The target is large ribosomal subunit protein bL12 from Bifidobacterium longum subsp. infantis.

Target sequence (residues unprefixed): MAKYTNDELLEAFGEMTLVELSEFVKAFEEKFDVEAAAPVAAVAAVAGAAAPAEEEKDEFDVILSAVGDKKIQVIKAVRAITSLGLAEAKALVDGAPKAVLEKAKKEDAEKAKAQLEEAGASVELK

Starting antibody Fv (heavy chain H:, light chain L:, each numbered sequentially): VH: QVQLQESGPGLVKPSQTLSLTCSFSGFPFDDTITLIGWIRQPSGKGLEWLAYIIPDGTTLYNPSLKSRLTISKDTSKNQVSLKITSVTAADTAVYFCARYDTFAADYWGQGTLVTVSS VL: DIQMTQSTSSLSASVGDRVTITCRASQRINKYLAWYQQKPGKAVKLLIYYASKLQSGVPSRFSGSGSGTDYTLTISSLQQEDFATYFCQQDYDDTLTFGQGTKLEIK

Folding the sequences together gives this model.
Amino acid sequence: MAKYTNDELLEAFGEMTLVELSEFVKAFEEKFDVEAAAPVAAVAAVAGAAAPAEEEKDEFDVILSAVGDKKIQVIKAVRAITSLGLAEAKALVDGAPKAVLEKAKKEDAEKAKAQLEEAGASVELK
Amino acid sequence: QVQLQESGPGLVKPSQTLSLTCSFSGFPFDDTITLIGWIRQPSGKGLEWLAYIIPDGTTLYNPSLKSRLTISKDTSKNQVSLKITSVTAADTAVYFCARYDTFAADYWGQGTLVTVSS
Amino acid sequence: DIQMTQSTSSLSASVGDRVTITCRASQRINKYLAWYQQKPGKAVKLLIYYASKLQSGVPSRFSGSGSGTDYTLTISSLQQEDFATYFCQQDYDDTLTFGQGTKLEIK
């Protein structure tokens, strides 16, 4: 089987539009069943290069502000987002309001917020 | 070592109440994320989830059966019990007790057969 | 209720084959899906949780994948002891619905 060098892969990615790269990252995550925390930062930097002038934050703390009525579902979401062990995730949820993620990129923060809100939690991005 | 063991009557007459007990050991049942629940399987058929309970006493029931189910716990005895009222032949099944660990039932008992027959 | 459909009720394969069992949810379940193995006379065994995470003590020939509504259990090289019925279960909502099961028969 052919083996690609990192330089060959980087050249291929450099020829992609920002939309194409975003779609590739999503396909990669699905194929390998991973969240692209570090590569998402690199993709965000490329996407940010296309953005107009701004002054807004590009990193957020994801704050679990209220747990709601479905505590078990919120703990599941925290474990999925953070990879924390059961005891640590329970402690985080019991200690709300509390940060689930700190200094997360906007895309990751919004994904985490959506997942926690689907579980019934109240979430703030700060 | 995590263990769960079901006990039940074996035979129950129609219209009576079926009572089951799950005795468990090898893990704490004192937080809000460890659940113990009941699943049943009629002969030659699929699995049907019935109920679970968490240590604080909060319960959840299968909506299609909720009116007939009661799950309870006795923490001092490390037991969880299930009652099913007004049983019929359709309630004949193997009944399993299981522990849920936020994502899935990671430990199951070996099951106890309950037959509803006149 | 979220309906879980295993389109194949039984499947025959030989030792050494790669086997794929599928499960479809009636709505998105965000990878909140588990796979179980049931053998006659034995306790039910958890294989895979959160769609793709391998339970401790489960052989690495078992793997899970999928997202959205479509999920797959794969056995990469079938062994004699893998003769069993396989169930998926969603735990996205609190109804915890099972698929109907797929019986794997070894030729």
């Amino acid at each position: 089987m052919a083996k690609y060098t990192n330089d060959e892969l980087l050249e291929a990615f450099g020829e992609m539009t920002l939309v194409e790269l975003s779609e590739f990252v999503k396909a990669f995550e699905e194929k390998f069943d991973v969240e692209a925390a570090a590569p998402v930062a690199a993709v965000a930097a490329v996407a940010g290069a296309a953005a107009p002038a701004e002054e807004e934050k590009d990193e957020f703390d994801v704050i679990l502000s209220a747990v709601g009525d479905k505590k078990i579902q919120v703990i599941k979401a925290v474990r999925a987002i953070t990879s924390l062990g059961l005891a640590e995730a329970k402690a985080l949820v019991d200690g709300a309001p509390k940060a689930v993620l700190e200094k997360a990129k906007k895309e990751d923060a919004e994904k985490a917020k959506a997942q926690l809100e689907e579980a019934g939690a109240s979430v703030e991005l700060k | 070592q995590v263990q769960l063991q079901e006990s039940g009557p074996g035979l129950v007459k129609p219209s009576q109440t079926l009572s089951l007990t799950c005795s468990f050991s090898g893990f704490p049942f004192d937080d809000t994320i460890t659940l113990i629940g009941w699943i049943r399987q009629p002969s030659g058929k699929g699995l049907e989830w019935l109920a679970y309970i968490i240590p604080d006493g909060t319960t959840l029931y299968n909506p299609s059966l909720k009116s007939r189910l009661t799950i309870s716990k006795d923490t001092s005895k490390n037991q969880v019990s299930l009652k099913i009222t007004s049983v019929t032949a359709a309630d004949t099944a193997v009944y399993f007790c299981a522990r849920y660990d936020t994502f899935a039932a990671d430990y199951w008992g070996q099951g106890t057969l309950v037959t509803v027959s006149s | 209720d979220i309906q879980m459909t295993q389109s194949t009720s039984s499947l025959s394969a030989s030792v050494g084959d790669r086997v794929t069992i599928t499960c479809r949810a009636s709505q998105r379940i965000n990878k909140y899906l588990a796979w179980y193995q049931q053998k006659p006379g034995k306790a039910v065994k958890l294989l895979i949780y959160y769609a793709s995470k391998l339970q401790s003590g489960v052989p690495s020939r078992f793997s899970g994948s999928g997202s959205g509504t479509d999920y797959t259990l794969t056995i990469s090289s079938l062994q004699q002891e893998d003769f069993a019925t396989y169930f998926c279960q969603q735990d996205y909502d609190d109804t915890l619905t099972f698929g109907q099961g797929t019986k794997l028969e070894i030729k």

All structures and binding effects described here are computed, not measured.

## Variant 1

Problem: The starting baseline has no reliable pose on the target, so its contacts are unknown. What does H:F103M, trading a ring in CDR-H3 for a flexible chain, do?

Solution: Predicted binding is about the same, and the baseline stays. The pose remains uncertain, leaving no contacts to interpret.

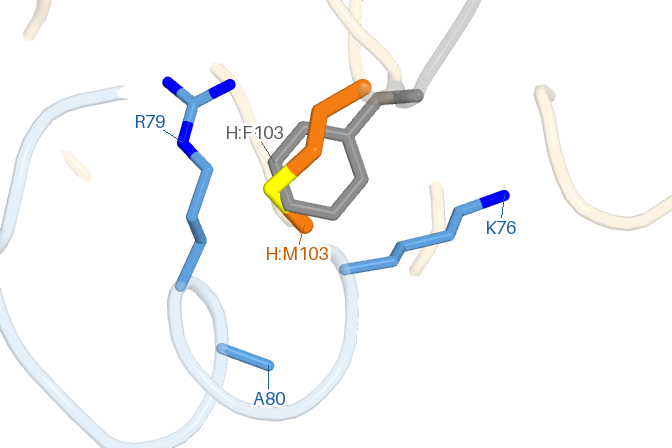
H:F103M, with the old side chain gray, the new one orange, and target K76, R79 and A80 blue. Only one of the repeated predictions is pictured each time, with dashes for its possible hydrogen bonds; the description keeps to bonds found in a majority of the models.

## Variant 2

Problem: Neighbouring H:T102 also has no assignable partners. How does the much bulkier H:T102W fare?

Solution: Predicted affinity is probably lower, so threonine stays. No dependable pose emerges to explain why.

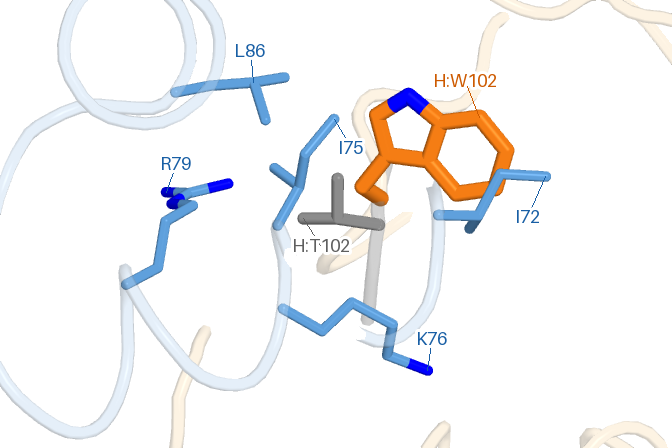
H:T102W with target I72, I75, K76, R79 and L86.

## Variant 3

Problem: L:K53R exchanges one positive residue for another in CDR-L2, where the lysine's contacts are unknown. Does the choice matter?

Solution: Predicted binding is stronger, and this becomes the baseline. In a now credible pose, L:R53 hydrogen-bonds to S83 and to the backbone of R79 and A80, while resting against A80 and S83. Arginine's broad guanidinium group can probably bridge more acceptors than lysine's single amine.

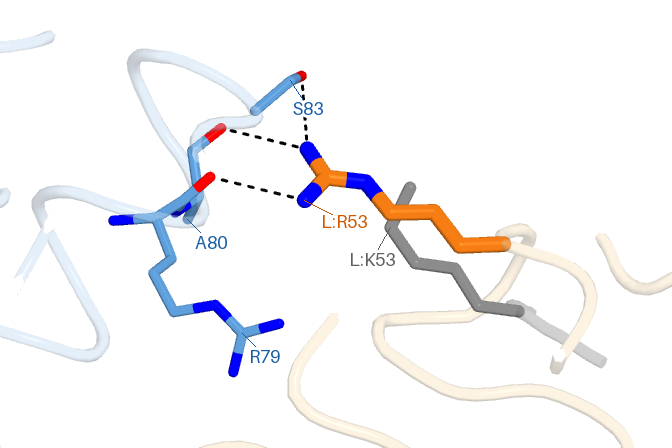
L:K53R with target R79, A80 and S83.

## Variant 4

Problem: Neither H:T34 in CDR-H1 nor H:Y100 in CDR-H3 touches the target consistently. What follows from H:T34I/H:Y100D?

Solution: The modelled interaction is essentially unchanged, and neither substitution is kept. H:I34 reaches L86, while H:D100 finds no lasting partner. That gain may be offset elsewhere, as H:D31 loses K90, H:T102 loses L86 and L:N30 loses its hydrogen bond to E118.

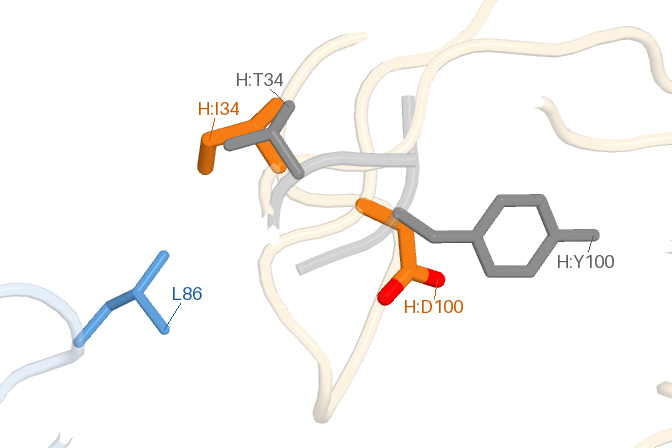
H:T34I/H:Y100D with target L86.

## Variant 5

Problem: H:I33 in CDR-H1 lies against I75, L86 and K90. What happens when H:I33V removes a methyl group?

Solution: Predicted affinity holds about level, and the baseline stays. Valine reaches the same residues, which may explain the tie, although the contacts of H:D31 with K90, H:T102 with L86 and L:N30 with E118 drop away.

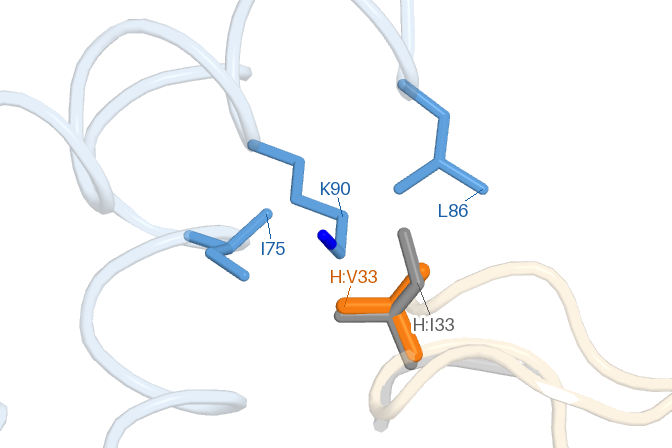
H:I33V with target I75, L86 and K90, the old binder overlaid on the new pose.

## Variant 6

Problem: H:F103 covers K76, R79 and A80, while L:D91 in CDR-L3 holds K76 through a salt bridge and a backbone hydrogen bond. What do you expect of H:F103R/L:D91E?

Solution: Predicted binding is far weaker, and the pair is dropped. The antibody can no longer be placed reliably. Arginine may be repelled by K76 and R79, and the longer glutamate may misalign the salt bridge, but their effects cannot be separated.

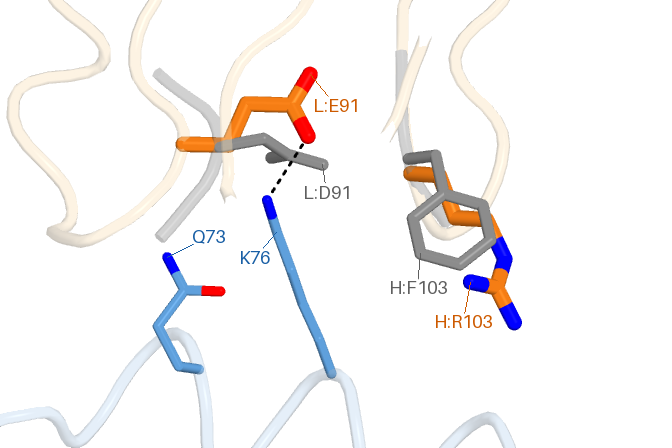
H:F103R/L:D91E with target Q73 and K76, the old binder overlaid on the new pose.

## Variant 7

Problem: H:L60 in CDR-H2 has no regular partner, and H:F103 still covers K76, R79 and A80. How does H:L60Y/H:F103M compare?

Solution: The modelled interaction gets far stronger, and both substitutions join the baseline. H:Y60 reaches I72, and H:M103 keeps the phenylalanine's partners. Tyrosine may extend the nonpolar contact while methionine moulds itself to the helix. Methionine alone made little difference in variant 1, but that design lacked L:R53 and a settled pose, so the credit here belongs to the pair.

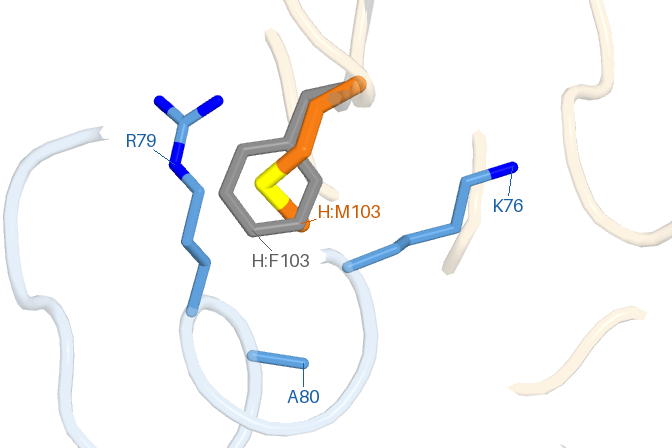
H:F103M with target K76, R79 and A80, the old binder overlaid on the new pose.

## Variant 8

Problem: In this baseline, H:I33 still meets I75, L86 and K90. What does H:I33V do here?

Solution: It is expected to help slightly and is carried forward. Valine keeps the same partners, so the contacts do not explain the gain. Given the tie in variant 5, the two side chains seem nearly interchangeable.

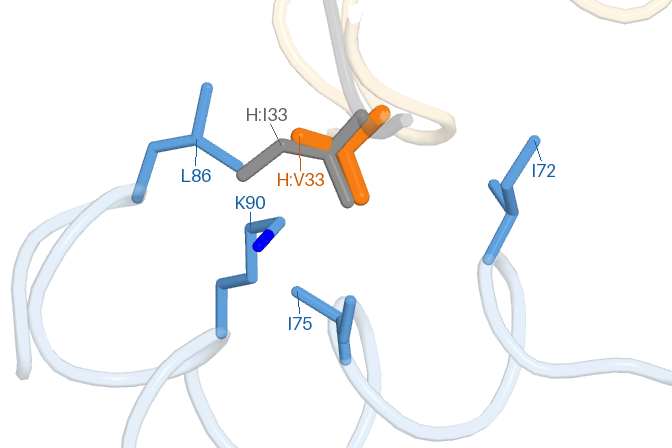
H:I33V with target I72, I75, L86 and K90.

## Variant 9

Problem: H:D101 in CDR-H3 makes a salt bridge and a backbone hydrogen bond with R79. H:D101E keeps the charge and adds a methylene. What results?

Solution: Predicted affinity is far lower, so aspartate stays. Glutamate loses both links to R79 and lies against L86. H:T102 picks up I75 and K76, while H:V33 loses K90. Pairing with R79 apparently depends on reach as well as charge.

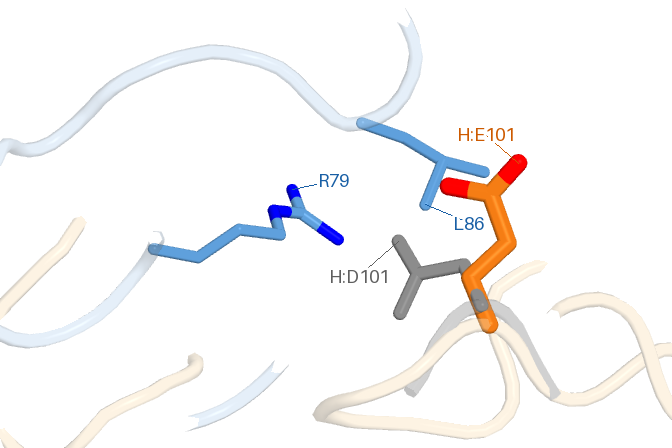
H:D101E with target R79 and L86.

## Variant 10

Problem: L:Y50 in CDR-L2 rests on A80. What is the effect of a smaller, branched side chain, L:Y50V?

Solution: This is expected to hurt greatly and is not kept. Valine still touches A80, but H:M103 loses that contact, and L:R53 leaves S83 and bonds to the T82 backbone. The ring probably helps hold its neighbours in place, a role larger than its own contact suggests.

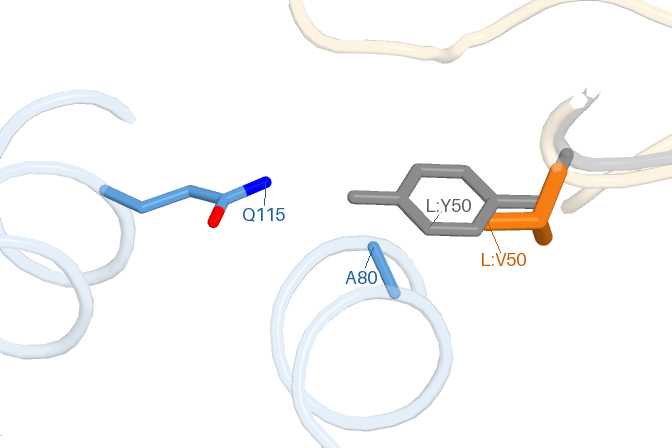
L:Y50V with target A80 and Q115.

## Variant 11

Problem: Return to H:D101, with its salt bridge and backbone hydrogen bond to R79. What does the large aromatic group of H:D101W bring?

Solution: The modelled interaction gets far weaker, and the baseline stands. Tryptophan keeps the backbone bond and touches L86, but the salt bridge is gone and L:Y92 no longer leans on E118. Both replacements tried here give up that bridge, suggesting that contact with L86 cannot make up for it.

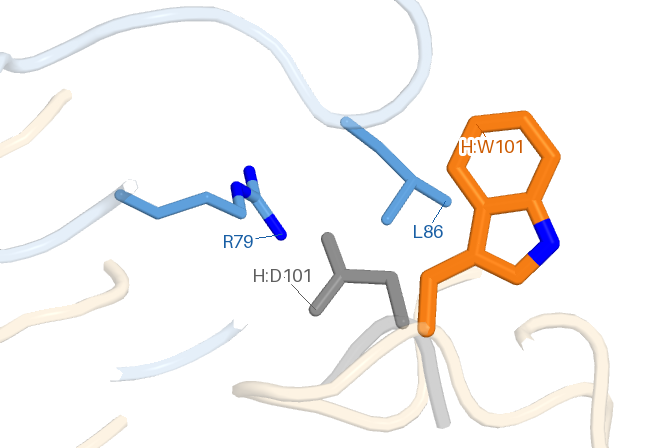
H:D101W with target R79 and L86.

## Variant 12

Problem: H:T102 hydrogen-bonds to R79 and sits against L86. How does H:T102Q, still polar but longer, perform?

Solution: Predicted binding is much weaker, and threonine is retained. Glutamine keeps L86 but loses the bond to R79. The salt bridge from L:D91 to K76 also disappears, as does the contact of H:I54 with I72. A longer chain may push the surrounding loops out of position.

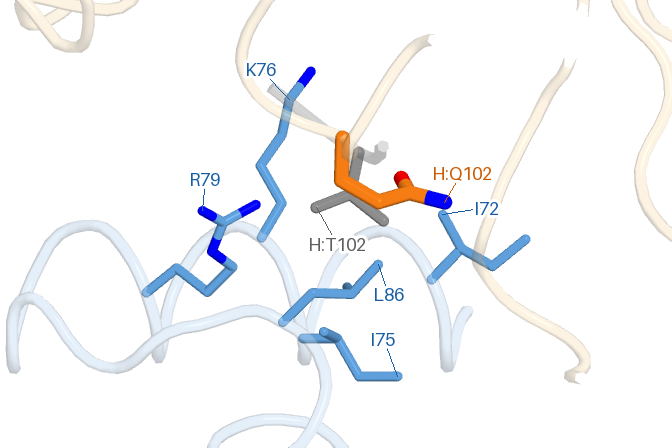
H:T102Q with target I72, I75, K76, R79 and L86.

## Variant 13

Problem: H:V33 touches I75, L86 and K90, and H:M103 lies across K76, R79 and A80. Where does H:V33I/H:M103Q lead?

Solution: Predicted affinity is much lower, and neither is adopted. H:I33 misses I75, while H:Q103 touches and hydrogen-bonds to R79 but leaves K76 and A80. New hydrogen bonds from L:N30 to E118 and L:D94 to Q73 do not compensate. Since isoleucine and valine behaved similarly earlier, losing methionine's nonpolar coverage is the likelier cause, though it is not tested alone.

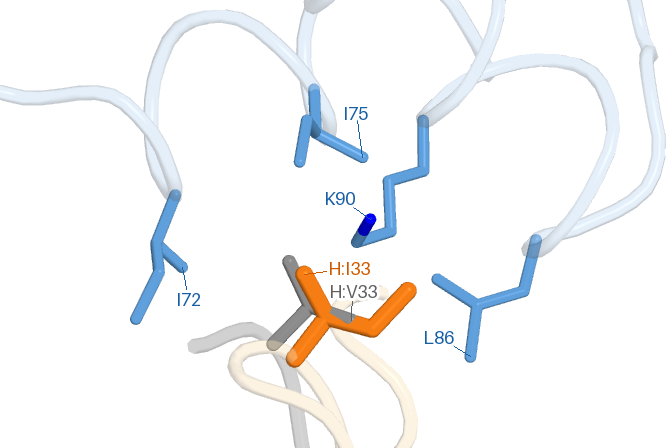
H:V33I with target I72, I75, L86 and K90.

## Variant 14

Problem: H:V33 sits among I75, L86 and K90, while L:R53 hydrogen-bonds to R79, A80 and S83. What would H:V33E/L:R53Q do?

Solution: The pair is expected to hurt severely and is set aside. No trustworthy pose remains. Glutamate may bury a charge on a largely nonpolar patch, despite nearby K90, and glutamine may fail to reproduce arginine's bonds. Either or both could be responsible.

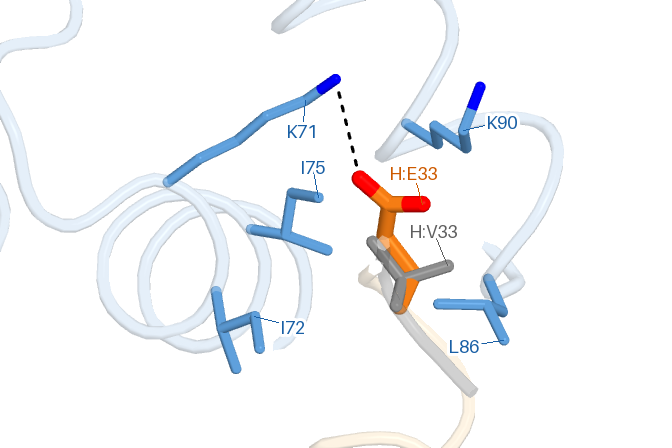
H:V33E with target K71, I72, I75, L86 and K90.

## Variant 15

Problem: H:D31 in CDR-H1 only grazes K90, while H:T102 engages R79 and L86. What if both become aromatic, in H:D31Y/H:T102W?

Solution: The modelled interaction gets much weaker, so the baseline is unchanged. H:Y31 meets A87, and H:W102 trades R79 and L86 for I72. Contacts shift widely: H:V33 swaps K90 for I72, H:I54 loses I72 and L:Y32 loses A80, though the light chain gains hydrogen bonds to Q115 and E118. Excess bulk at H:102 would fit variants 2 and 12, but H:Y31 may contribute.

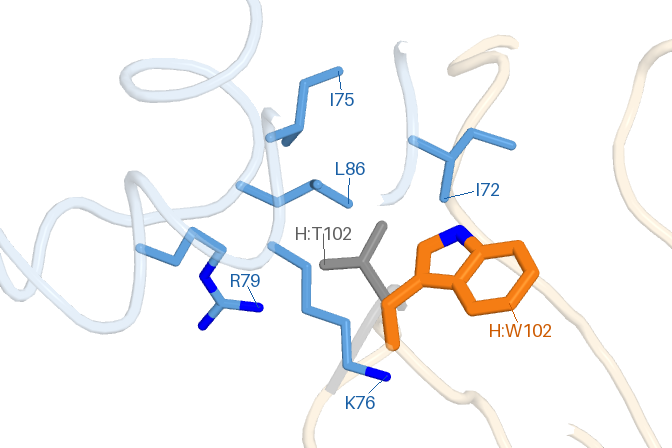
H:T102W with target I72, I75, K76, R79 and L86.

## Variant 16

Problem: H:V33 contacts I75, L86 and K90, and L:N30 in CDR-L1 just brushes E118. How does H:V33W/L:N30H fare?

Solution: Predicted binding is weaker, and the pair is not kept. Tryptophan spreads over K71, I72, I75 and K90 but leaves L86, and histidine has no stable partner. Hydrogen bonds appear from H:D31 to K90 and L:D94 to Q73, yet H:I54 stops packing against I72 and L:Y92 against E118. The large ring may crowd its neighbours, though histidine's share is unknown.

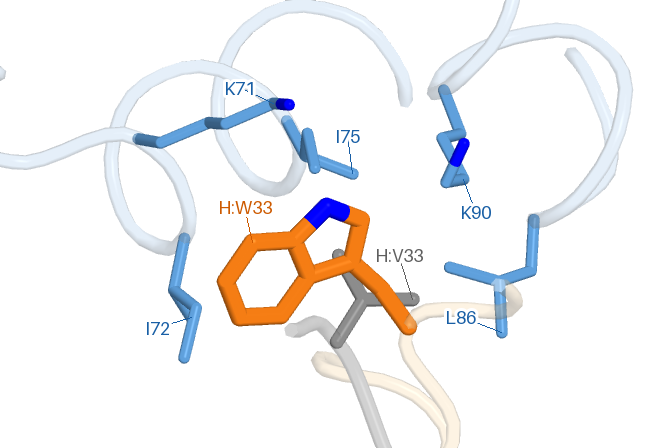
H:V33W with target K71, I72, I75, L86 and K90.

## What the predictions favor

The best design overall is variant 8, carrying H:I33V/H:L60Y/H:F103M/L:K53R. Its predicted binding is far stronger than that of the start, and its interface is modelled with moderate confidence.

Its sequence: VH: QVQLQESGPGLVKPSQTLSLTCSFSGFPFDDTVTLIGWIRQPSGKGLEWLAYIIPDGTTYYNPSLKSRLTISKDTSKNQVSLKITSVTAADTAVYFCARYDTMAADYWGQGTLVTVSS VL: DIQMTQSTSSLSASVGDRVTITCRASQRINKYLAWYQQKPGKAVKLLIYYASRLQSGVPSRFSGSGSGTDYTLTISSLQQEDFATYFCQQDYDDTLTFGQGTKLEIK

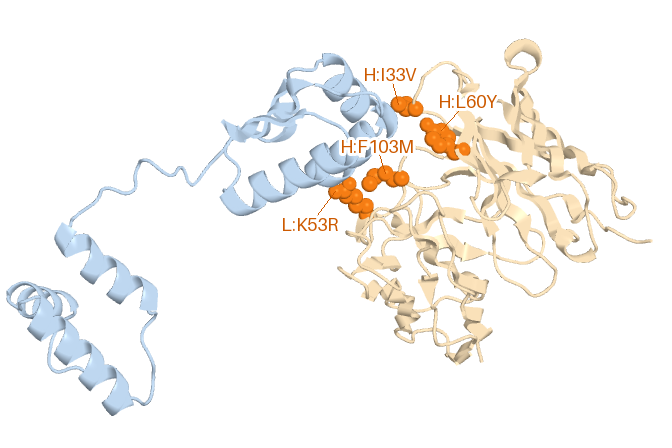
The final complex, with the target pale blue, the binder pale orange and side chains that differ from the start as orange spheres.

The predictions favor a binder centred on the target helix bearing K76, R79 and A80. Short acidic side chains meet its positive charges, H:D101 at R79 and L:D91 at K76. Small, polar H:T102 adds a hydrogen bond to R79, and flexible, nonpolar H:M103 lies across all three residues. Aromatic L:Y50 covers A80, while arginine at L:53 bonds to the helix backbone and to S83 in the adjoining loop.

Around this centre, the patch formed by I75, L86 and K90 suits a compact hydrophobic residue at H:33, with valine at most slightly ahead of isoleucine. H:I54 covers I72, and the tyrosines L:Y32 and L:Y92 hydrogen-bond to Q115 and E118. H:Y60 is favored together with H:M103, although its contact with I72 is not among those seen in the final model.

The models argue against lengthening H:101 or H:102 and against trading the ring at L:50 for valine. Less directly, because the evidence comes from paired substitutions, they disfavor polar or positive residues at H:103 and charge or bulk at H:33. Extra contacts at the edge are not expected to repay a loosened hold on K76, R79 and A80.